Designing an antibody against a TraR/DksA zinc finger protein

How does an antibody grip a helical surface where oily side chains sit among charged ones? It has to cover the oily patches without stranding the charges beside them. That is the problem posed by this site on a TraR/DksA C4-type zinc finger protein from Dasania. All structures and binding effects here come from computed models of the complex, and none is measured.

Target: MMNTQDKNKLIKQIEQRVIFLKQELLANDSLSVKKQIQSDDSSANLDLTIGAPVDETVYAGHRKELAELVKSFEWLNSEDAGYCELCGNTIPVARLEVVPHSRSCIECAAKQH

Starting antibody Fv: VH: QVQLVQSGAELKKPGSSVKVSCKASGYTFGDDSINWVKQAPGQGLEWIGRIDLKYGKTHYNQDFKDKATLTVDKSTNTAYMELSSLRSEDTAVYYCARSVELIISDWGQGTLVTVSS VL: DIQMTQSPSTLSASVGDRVTITCKASENIYSFLSWYQQKPGKAPKLLIYGASILQTGVPSRFSGSGSGTDFTLTISSLQPDDFATYYCGQDYIKTITFGQGTKVEVK

In silico complex, binder last:
């Protein structure tokens, strides 16, 4: 059973990470929009350099991490907080501090790979 | 630069419906959402709902579930809001607004809908 | 449903004043709060998100603070361009709810 102090610490950690990821997505989205506008205006010009400002793999990873963090945030605010969503066993707080986006114990997480 | 351009003002009779459009320029709809917001004359902002553009999922303010219908046409990069069974209290400026993860970053210019007999 | 309450409804101020606007949520929204500025006849504009993060291009005289249920927007030295109506908005999970607005007008 997760005590209130550990739960509140994890919630604050997730909140801070969620806000950071939203900030990164907003910044990257603005750069992607600018590149699209310049491309439309320059039609057929292959000299436009598109590479460095947006890494689509990082952007997709941020969105995926954000989605999992939101699920963990809701889970920590539920009656199921701290119990593995696959097997129901208690998850050590130390694991959640390292991988706050996970709701599975280490054994169940290993089986999914 | 992101721009959301809305359709023009509408004058409608009670009982009719209206469909307001919101065309995005400067980007193509993706993982973001389009929100709709009502502002009655001299009043504050009231969130109507949003449509998540990736899968078309809608989320509504309970007060607007029977009033507004949100749709999107990805081929034309255009979002729509239809208001049904119009009444005088539906007279307002309606904004479309783009959000990334619920943070509203860009707003359309607004569309005045006037309902009068 | 999360309700947002702003105060004051109207605020009279002079250029150079420090302006403080408060916003209260009916339940814990952590730091998932945004502030918007709206001038007459224009669409709102995002000023602050995440309770305290300035949107790109917003002057540094604007700042936000608070978490949980109590939030504050501060304008450290009011400028002529800052006379407007300000809205808070919770953007916590799935839905958005705005406060009633605070009109900042010339004293």
């Amino acid at each position: 059973m997760m005590n209130t102090q550990d739960k509140n610490k994890l919630i604050k950690q997730i909140e801070q990470r969620v806000i950071f990821l939203k900030q990164e997505l907003l910044a990257n989205d603005s750069l992607s929009v600018k590149k699209q506008i310049q491309s439309d205006d320059s039609s057929a010009n292959l000299d436009l350099t598109i590479g460095a400002p947006v890494d689509e793999t990082v952007y997709a990873g941020h969105r995926k991490e954000l989605a999992e963090l939101v699920k963990s945030f809701e889970w920590l605010n539920s009656e199921d907080a701290g119990y593995c969503e696959l097997c129901g066993n208690t998850i050590p707080v130390a694991r959640l501090e390292v991988v706050p986006h996970s709701r599975s114990c280490i054994e169940c997480a290993a089986k999914q790979h | 630069q992101v721009q959301l351009v809305q359709s023009g003002a509408e004058l409608k009779k009670p009982g009719s419906s209206v469909k307001v459009s919101c065309k995005a320029s400067g980007y193509t709809f993706g993982d973001d959402s389009i929100n709709w917001v009502k502002q009655a004359p001299g009043q504050g902002l009231e969130w109507i709902g949003r449509i998540d553009l990736k899968y078309g999922k809608t989320h509504y303010n309970q007060d607007f579930k029977d009033k507004a219908t949100l749709t999107v046409d990805k081929s034309t990069n255009t979002a729509y809001m239809e208001l049904s069974s119009l009444r005088s209290e539906d007279t307002a400026v309606y904004y479309c607004a783009r959000s990334v993860e619920l943070i509203i970053s860009d707003w359309g210019q607004g569309t005045l809908v006037t309902v009068s007999s | 449903d999360i309700q947002m309450t702003q105060s004051p409804s109207t605020l009279s101020a002079s250029v150079g004043d420090r302006v403080t606007i408060t916003c209260k949520a009916s339940e814990n929204i952590y730091s998932f709060l945004s502030w918007y500025q709206q001038k007459p006849g224009k669409a709102p504009k995002l000023l602050i998100y995440g309770a305290s993060i300035l949107q790109t291009g917003v002057p540094s005289r604007f700042s936000g603070s608070g978490s949980g249920t109590d939030f504050t927007l501060t304008i450290s030295s009011l400028q002529p361009d800052d006379f407007a109506t300000y809205y808070c908005g919770q953007d916590y999970i799935k839905t958005i709810t705005f406060g009633q607005g605070t009109k900042v007008e010339v004293k």

Numbering runs sequentially along each chain. Binder residues carry the label VH or VL, and all others belong to the target. Each round edits the template, the best design so far, which stays in place unless a variant improves on it.

Round 1. VL Phe32, in CDR-L1, lies against target Glu15, Val18, Ile19 and Phe73. Is the VL F32V variant a stronger or weaker binder than the template? Prediction: much weaker. The model finds no reliable way to dock it. Valine is also oily, but probably too short to span a patch that the ring covers across two helical stretches.

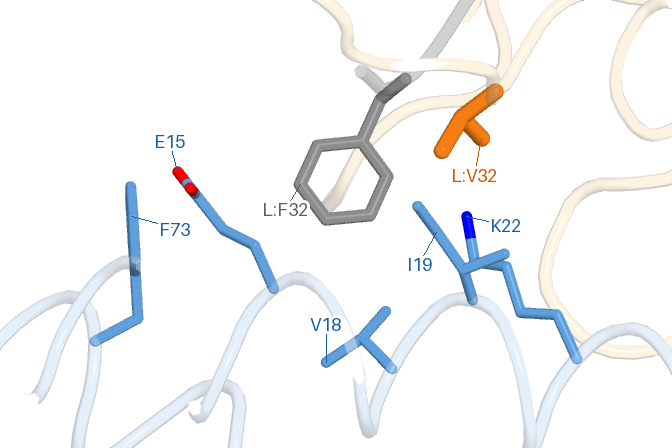
VL F32V beside target Glu15, Val18, Ile19 and Phe73, with the old side chain gray, the new one orange and target residues blue. Only one of the repeated predictions is pictured each time, with dashes for its possible hydrogen bonds; a bond that most other predictions lack is treated as absent in the text.

Round 2. VH Glu101, in CDR-H3, touches Lys22 and Leu66, makes a backbone hydrogen bond with Lys22 and forms a salt bridge with Arg63. VL Tyr92, in CDR-L3, rests on Phe73. After VH E101K and VL Y92V, does the binder attach better? Prediction: no, far less well. No dependable pose emerges. A lysine between two positive target residues is a plausible culprit, though the smaller residue at VL 92 may contribute.

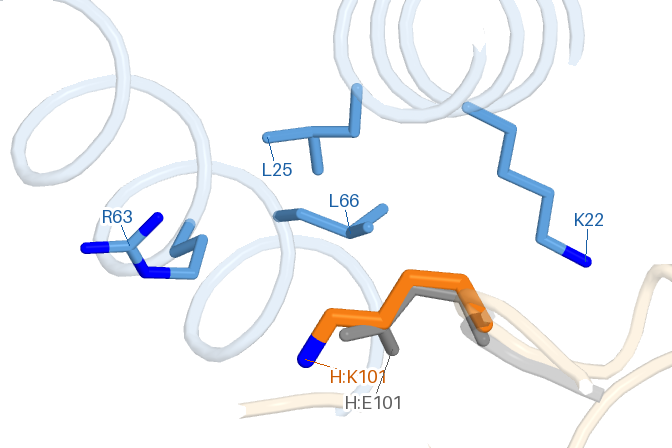
VH E101K near target Lys22, Leu25, Arg63 and Leu66.

Round 3. VH Asp32, in CDR-H1, has no lasting target contact, while VH Glu101 pairs with Arg63. Do VH D32F and VH E101V reduce affinity? Prediction: yes, affinity seems to decrease. VH Val101 keeps the contacts with Lys22 and Leu66 but cannot form the salt bridge, and VH Phe32 finds no partner. Removing two acids near a basic patch, with no new contact in return, may explain the loss.

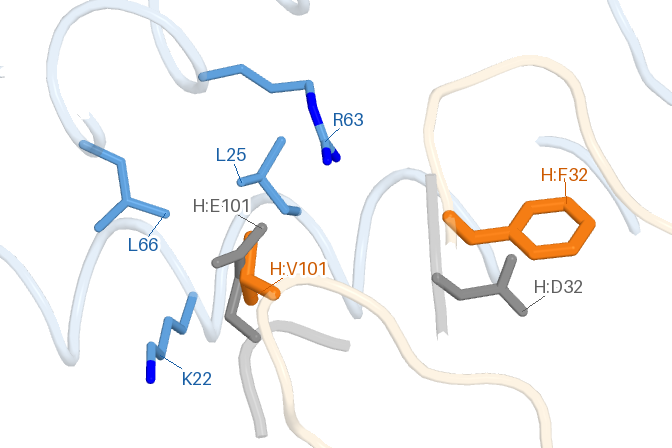
VH E101V and VH D32F with target Lys22, Leu25, Arg63 and Leu66.

Round 4. VL Ile53, in CDR-L2, leans on Gln23. What happens to binding with VL I53T? Prediction: it probably deteriorates sharply. The complex no longer settles into a trustworthy arrangement. Threonine offers less hydrocarbon surface to set against Gln23, although one modest contact hardly explains so large an effect.

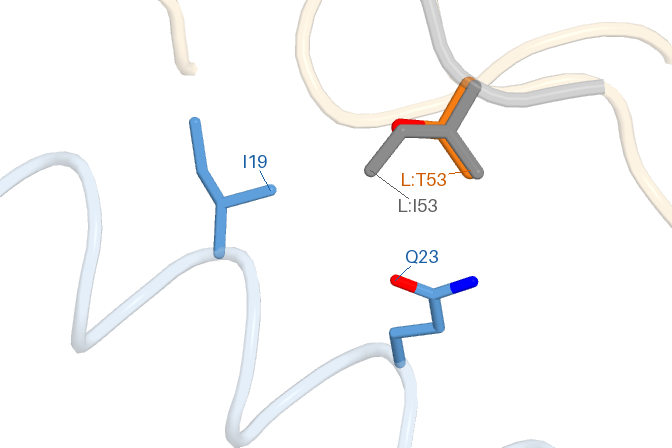
VL I53T near target Ile19 and Gln23.

Round 5. VL Tyr92 meets the ring of Phe73. Would VL Y92L be a step backward? Prediction: no, more like standing still, so the tyrosine stays. Leucine reaches Phe73 as well, which suggests that this contact needs neither an aromatic ring nor a hydroxyl.

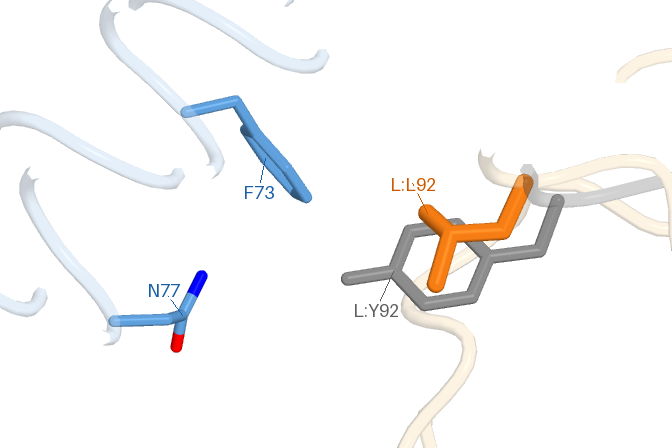
VL Y92L beside target Phe73 and Asn77.

Round 6. VL Ser31, in CDR-L1, hydrogen-bonds to Glu15 through both side chain and backbone, and VH Glu101 sits among Lys22, Arg63 and Leu66. Do VH E101L and VL S31Y make a stronger or weaker binder? Prediction: much weaker. No convincing complex forms. Leucine gives up the charge pairing and tyrosine may be too long for serine's close hydrogen bond, so either could be responsible.

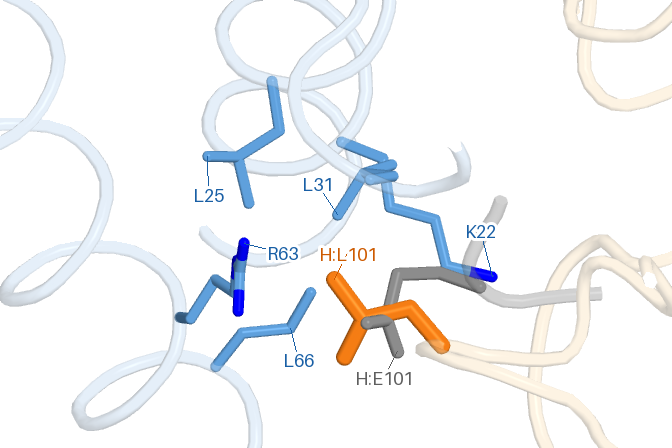
VH E101L with target Lys22, Leu25, Leu31, Arg63 and Leu66.

Round 7. VH Asp31, in CDR-H1, holds Arg63 by a salt bridge, packing and a backbone hydrogen bond. VH Val100, in CDR-H3, touches Leu26. Does the binder attach better after VH D31W and VH V100W? Prediction: no, far less well. Its placement on the target becomes uncertain. Two bulky rings may crowd the interface just as a salt bridge disappears, but their effects cannot be separated.

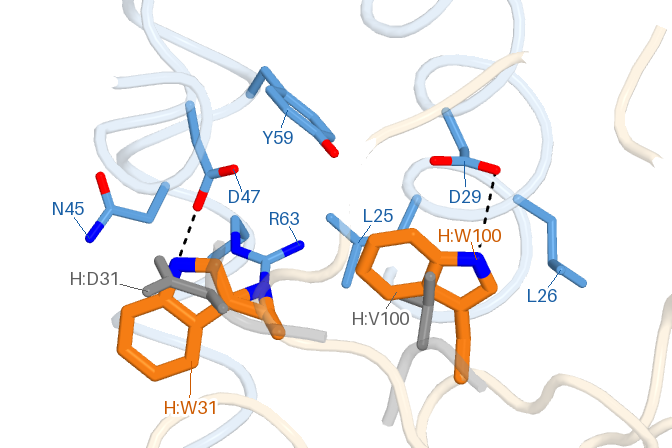
VH V100W and VH D31W near target Leu25, Leu26, Asp29, Tyr59 and Arg63.

Round 8. VH Gly30, in CDR-H1, makes no regular contact with the target. Does VH G30T reduce affinity? Prediction: no, affinity seems to increase, and this variant becomes the template. Threonine has no regular partner either, so contacts do not explain the gain. Replacing a flexible glycine might steady the loop.

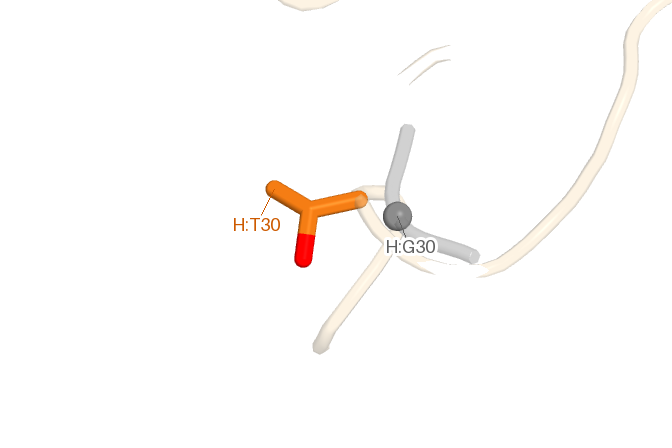
VH G30T, with no target residue close enough to be drawn.

Round 9. VL Tyr49, a framework residue, covers Gln23 and Leu26. What happens to binding with VL Y49V? Prediction: it probably deteriorates. Valine keeps Leu26 but misses Gln23, and VH Val100 loses Leu26. A new hydrogen bond from VL Gln55 to Gln23 and a salt bridge from VH Asp32 to Arg63 apparently fail to repay the lost packing.

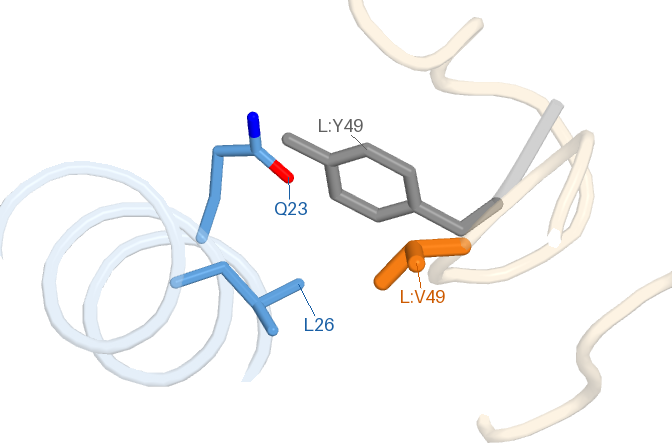
VL Y49V beside target Gln23 and Leu26.

Round 10. VH Asp31 lies against Arg63 in a salt bridge, while VH Asp32 is unengaged. Would VH D31R with VH D32W be a step backward? Prediction: no, a step forward, and both edits enter the template. VH Arg31 forms a salt bridge with Glu56, rests on Tyr59, hydrogen-bonds to the backbone of Val54 and makes backbone hydrogen bonds with Tyr59 and Arg63. VH Trp32 settles against Leu25, Tyr59 and Arg63. Together they seem to trade one charge pair for a much broader footprint.

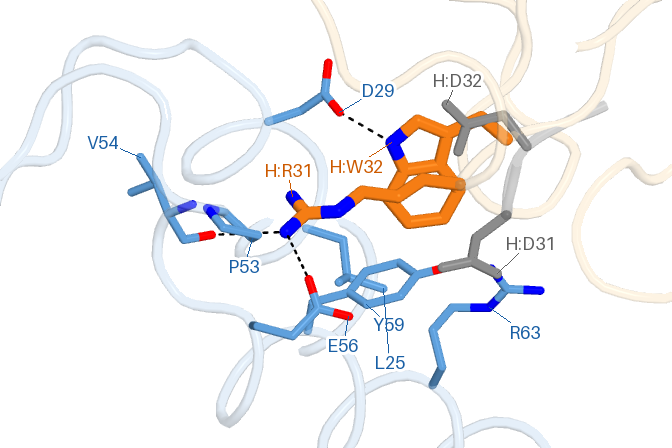
VH D31R and VH D32W with target Leu25, Val54, Glu56, Tyr59 and Arg63.

Round 11. VH Arg31 now engages Val54, Glu56, Tyr59 and Arg63, and VL Ile53 still touches Gln23. Do VH R31W and VL I53T give a stronger or weaker binder? Prediction: much weaker. VH Trp31 lies on Tyr59, Ala60 and Arg63 but gives up Val54 and Glu56, while VH Trp32 leaves its three partners for Leu26. VL Thr53 keeps Gln23, and VL Ser31 adds packing against Glu15. The disrupted CDR-H1 contacts and the smaller side chain at VL 53 could both matter.

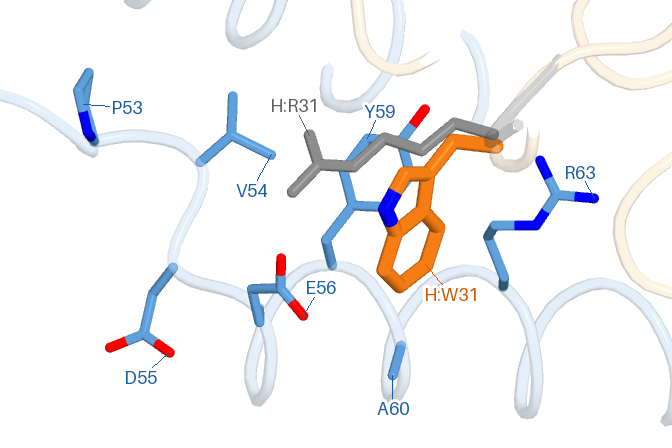
VH R31W near target Val54, Glu56, Tyr59, Ala60 and Arg63.

Round 12. VH Arg31 again starts with its polar network around Glu56. Does the binder attach better after VH R31W alone? Prediction: no, less well. VH Trp31 takes the same contacts as in round 11, and VH Trp32 again loses Leu25, Tyr59 and Arg63, a likely cost on top of the missing salt bridge. The drop is smaller this time, which suggests that VL I53T does harm of its own.

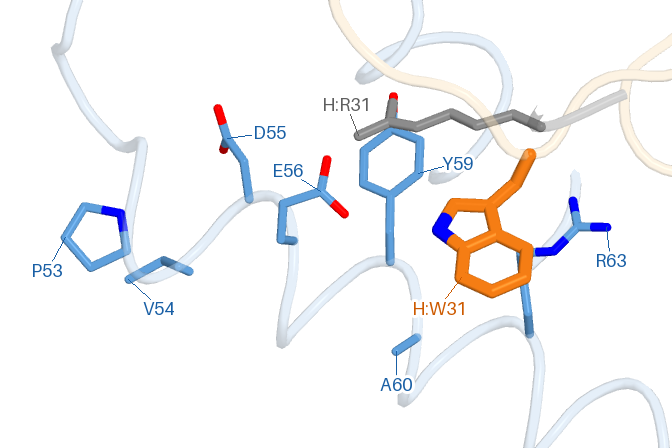
VH R31W with target Val54, Glu56, Tyr59, Ala60 and Arg63.

Round 13. VL Gln55, in CDR-L2, has no consistent partner, and VL Tyr92 touches Phe73. Do VL Q55H and VL Y92R reduce affinity? Prediction: no, affinity seems steady, and neither edit is kept. Neither new side chain holds on to the target. Unless the edits offset each other, the contact from VL 92 appears dispensable here.

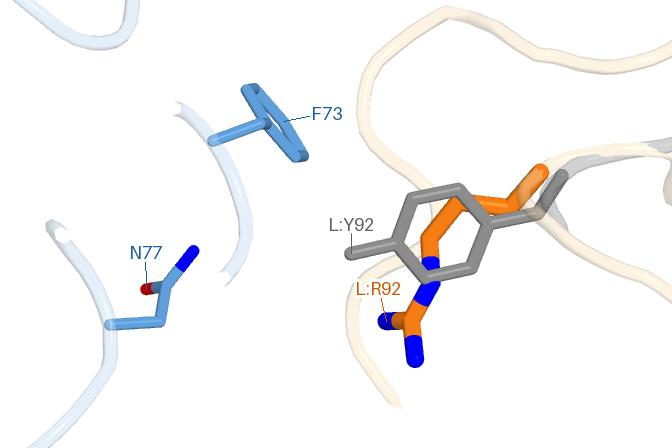
VL Y92R near target Phe73 and Asn77.

Round 14. VH Arg31 pairs with Glu56 and rests on Tyr59, and VH Val100 now touches both Leu25 and Leu26. What happens to binding with VH R31L and VH V100F? Prediction: it probably deteriorates. VH Leu31 only grazes Tyr59 and Arg63. VH Phe100 extends its reach to Arg63 and Leu66, but VH Trp32 slips from its three partners to Leu26. The extra packing in CDR-H3 seems insufficient to cover the losses in CDR-H1.

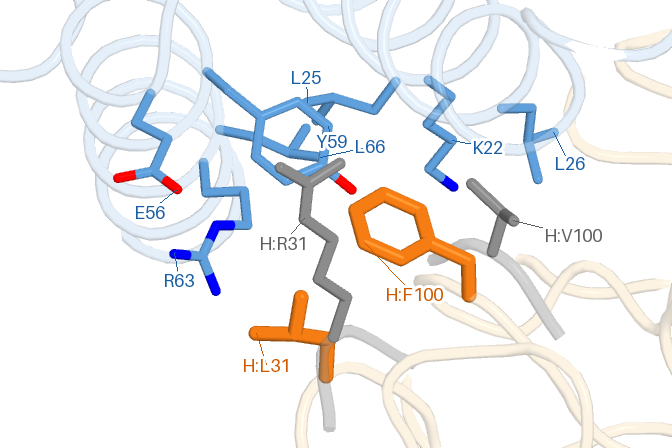
VH R31L and VH V100F among target Leu25, Leu26, Glu56, Tyr59, Arg63 and Leu66.

Round 15. VH Arg31 contacts Val54, Glu56, Tyr59 and Arg63, and VL Tyr92 contacts Phe73. Would VH R31W with VL Y92R be a step backward? Prediction: no, a step forward, and the pair joins the template. VH Trp31 lies on Tyr59 and Arg63, keeping a backbone hydrogen bond with the latter. This time VH Trp32 holds its place and adds a hydrogen bond to Tyr59, while VL Arg92 and VL Ile93 both touch Phe73. These gains apparently outweigh the costs: VH Glu101 loses its salt bridge, VH Val100 loses Leu25, and VH Asp106 nears the like-charged Asp29. Since VH R31W alone is unfavorable, the benefit seems to depend on the combination, though the contacts do not reveal how the two sites cooperate.

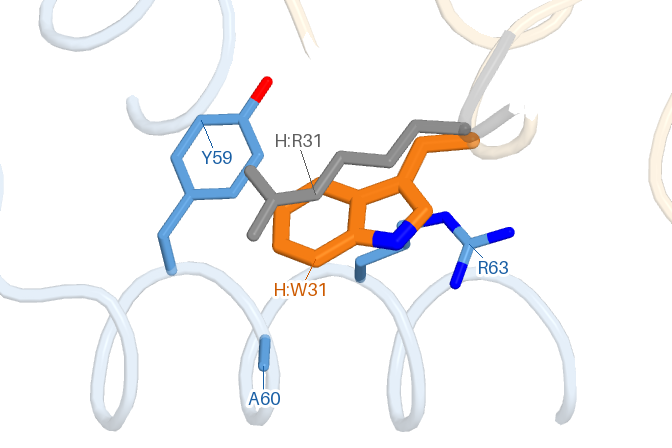
VH R31W by target Tyr59, Ala60 and Arg63, with the old binder laid onto the new pose.

Round 16. VH Thr30 just brushes Arg63, and VL Phe32 covers Glu15, Val18, Ile19 and Phe73. Do VH T30S and VL F32P make a stronger or weaker binder? Prediction: much weaker. The model cannot place it with confidence. Proline removes the ring and constrains the backbone, making it the likelier cause in light of round 1, although the serine is not tested separately.

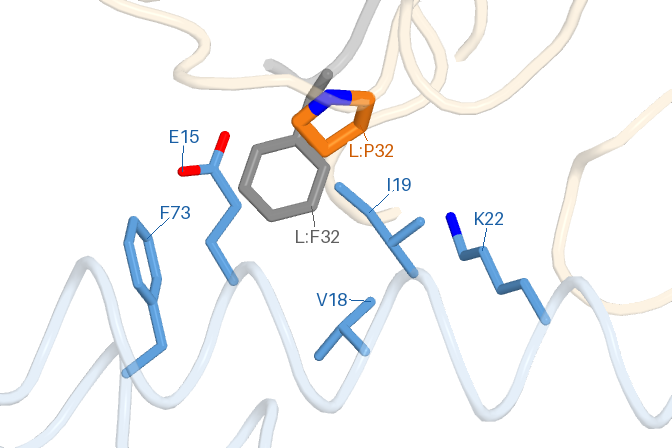
VL F32P with target Glu15, Val18, Ile19, Lys22 and Phe73.

Round 17. VH Glu101 retains Leu66 and its backbone hydrogen bond with Lys22, and VL Phe32 occupies its usual patch. Does the binder attach better after VH E101R and VL F32R? Prediction: no, far less well. No credible binding mode remains. One arginine would presumably face Lys22 and Arg63, and the other would put a charge on a largely oily surface.

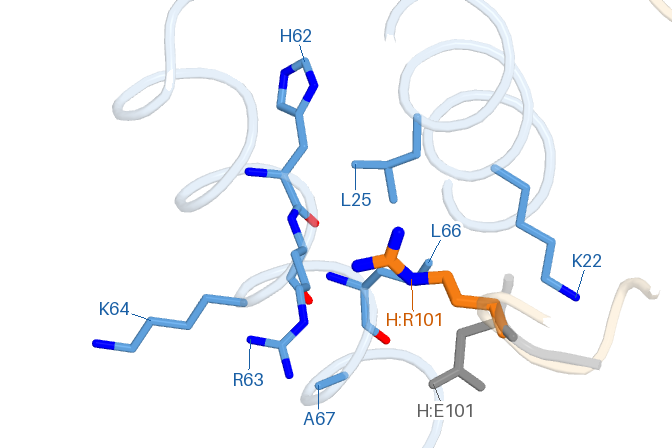
VH E101R near target Lys22, Leu25, Arg63 and Leu66, with the variant laid onto the earlier design's pose.

Round 18. VH Trp31 rests on Tyr59 and Arg63. Does VH W31H reduce affinity? Prediction: yes, affinity seems to decrease. The pose shifts, and histidine hydrogen-bonds to Glu56 and keeps Tyr59 but leaves Arg63. VH Trp32 trades Leu25 and Tyr59 for Leu26, while VH Val100 regains Leu25 and VH Glu101 recovers its salt bridge. The smaller ring may be unable to support the arrangement that seats VH Trp32.

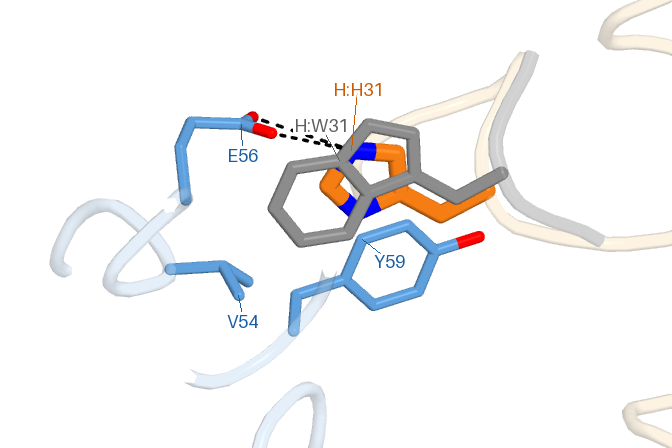
VH W31H by target Val54, Glu56 and Tyr59, with the old binder laid onto the new pose.

The best design overall comes from round 15 and differs from the start by VH G30T, VH D31W, VH D32W and VL Y92R. It is predicted to bind far better than the starting antibody, with a confidently modelled interface.

Final design: VH: QVQLVQSGAELKKPGSSVKVSCKASGYTFTWWSINWVKQAPGQGLEWIGRIDLKYGKTHYNQDFKDKATLTVDKSTNTAYMELSSLRSEDTAVYYCARSVELIISDWGQGTLVTVSS VL: DIQMTQSPSTLSASVGDRVTITCKASENIYSFLSWYQQKPGKAPKLLIYGASILQTGVPSRFSGSGSGTDFTLTISSLQPDDFATYYCGQDRIKTITFGQGTKVEVK

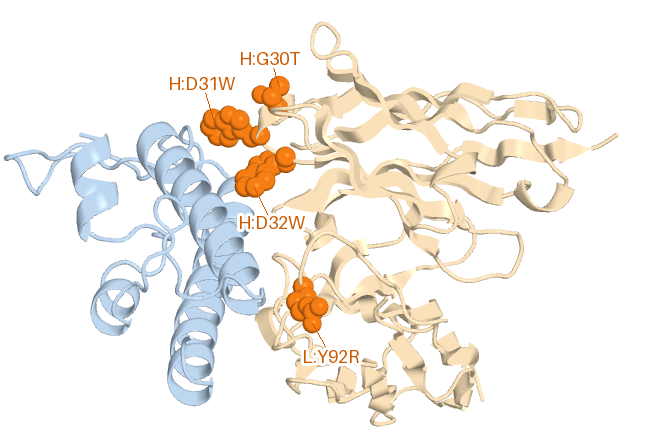
The whole final complex, with the target pale blue, the binder pale orange and side chains that differ from the start as orange spheres.

What does this target want? The predictions favor broad side chains over its helical patches: phenylalanine at VL 32 for Val18, Ile19 and Phe73, and tyrosine at VL 49 with isoleucine at VL 53 for Gln23 and Leu26. They also favor tryptophan at VH 32, seated against Leu25, Tyr59 and Arg63. Beside it, VH 31 suits arginine reaching Glu56 or, better, tryptophan when VL 92 is arginine. VL 92 is otherwise fairly tolerant, and threonine is preferred to glycine at VH 30.

The favored designs also keep VL Tyr30 on Ile11, Glu15 and Phe73, VL Ser31 bonded to Glu15, VH Arg98 paired with Asp29, and VH Ile103 on Lys22 and Leu26, though none of these is tested alone. The models argue against shrinking VL 32, 49 or 53, or unseating VH Trp32. Less firmly, because those edits always come in pairs, they discourage enlarging VH Val100 or replacing VH Glu101, especially with a positive charge.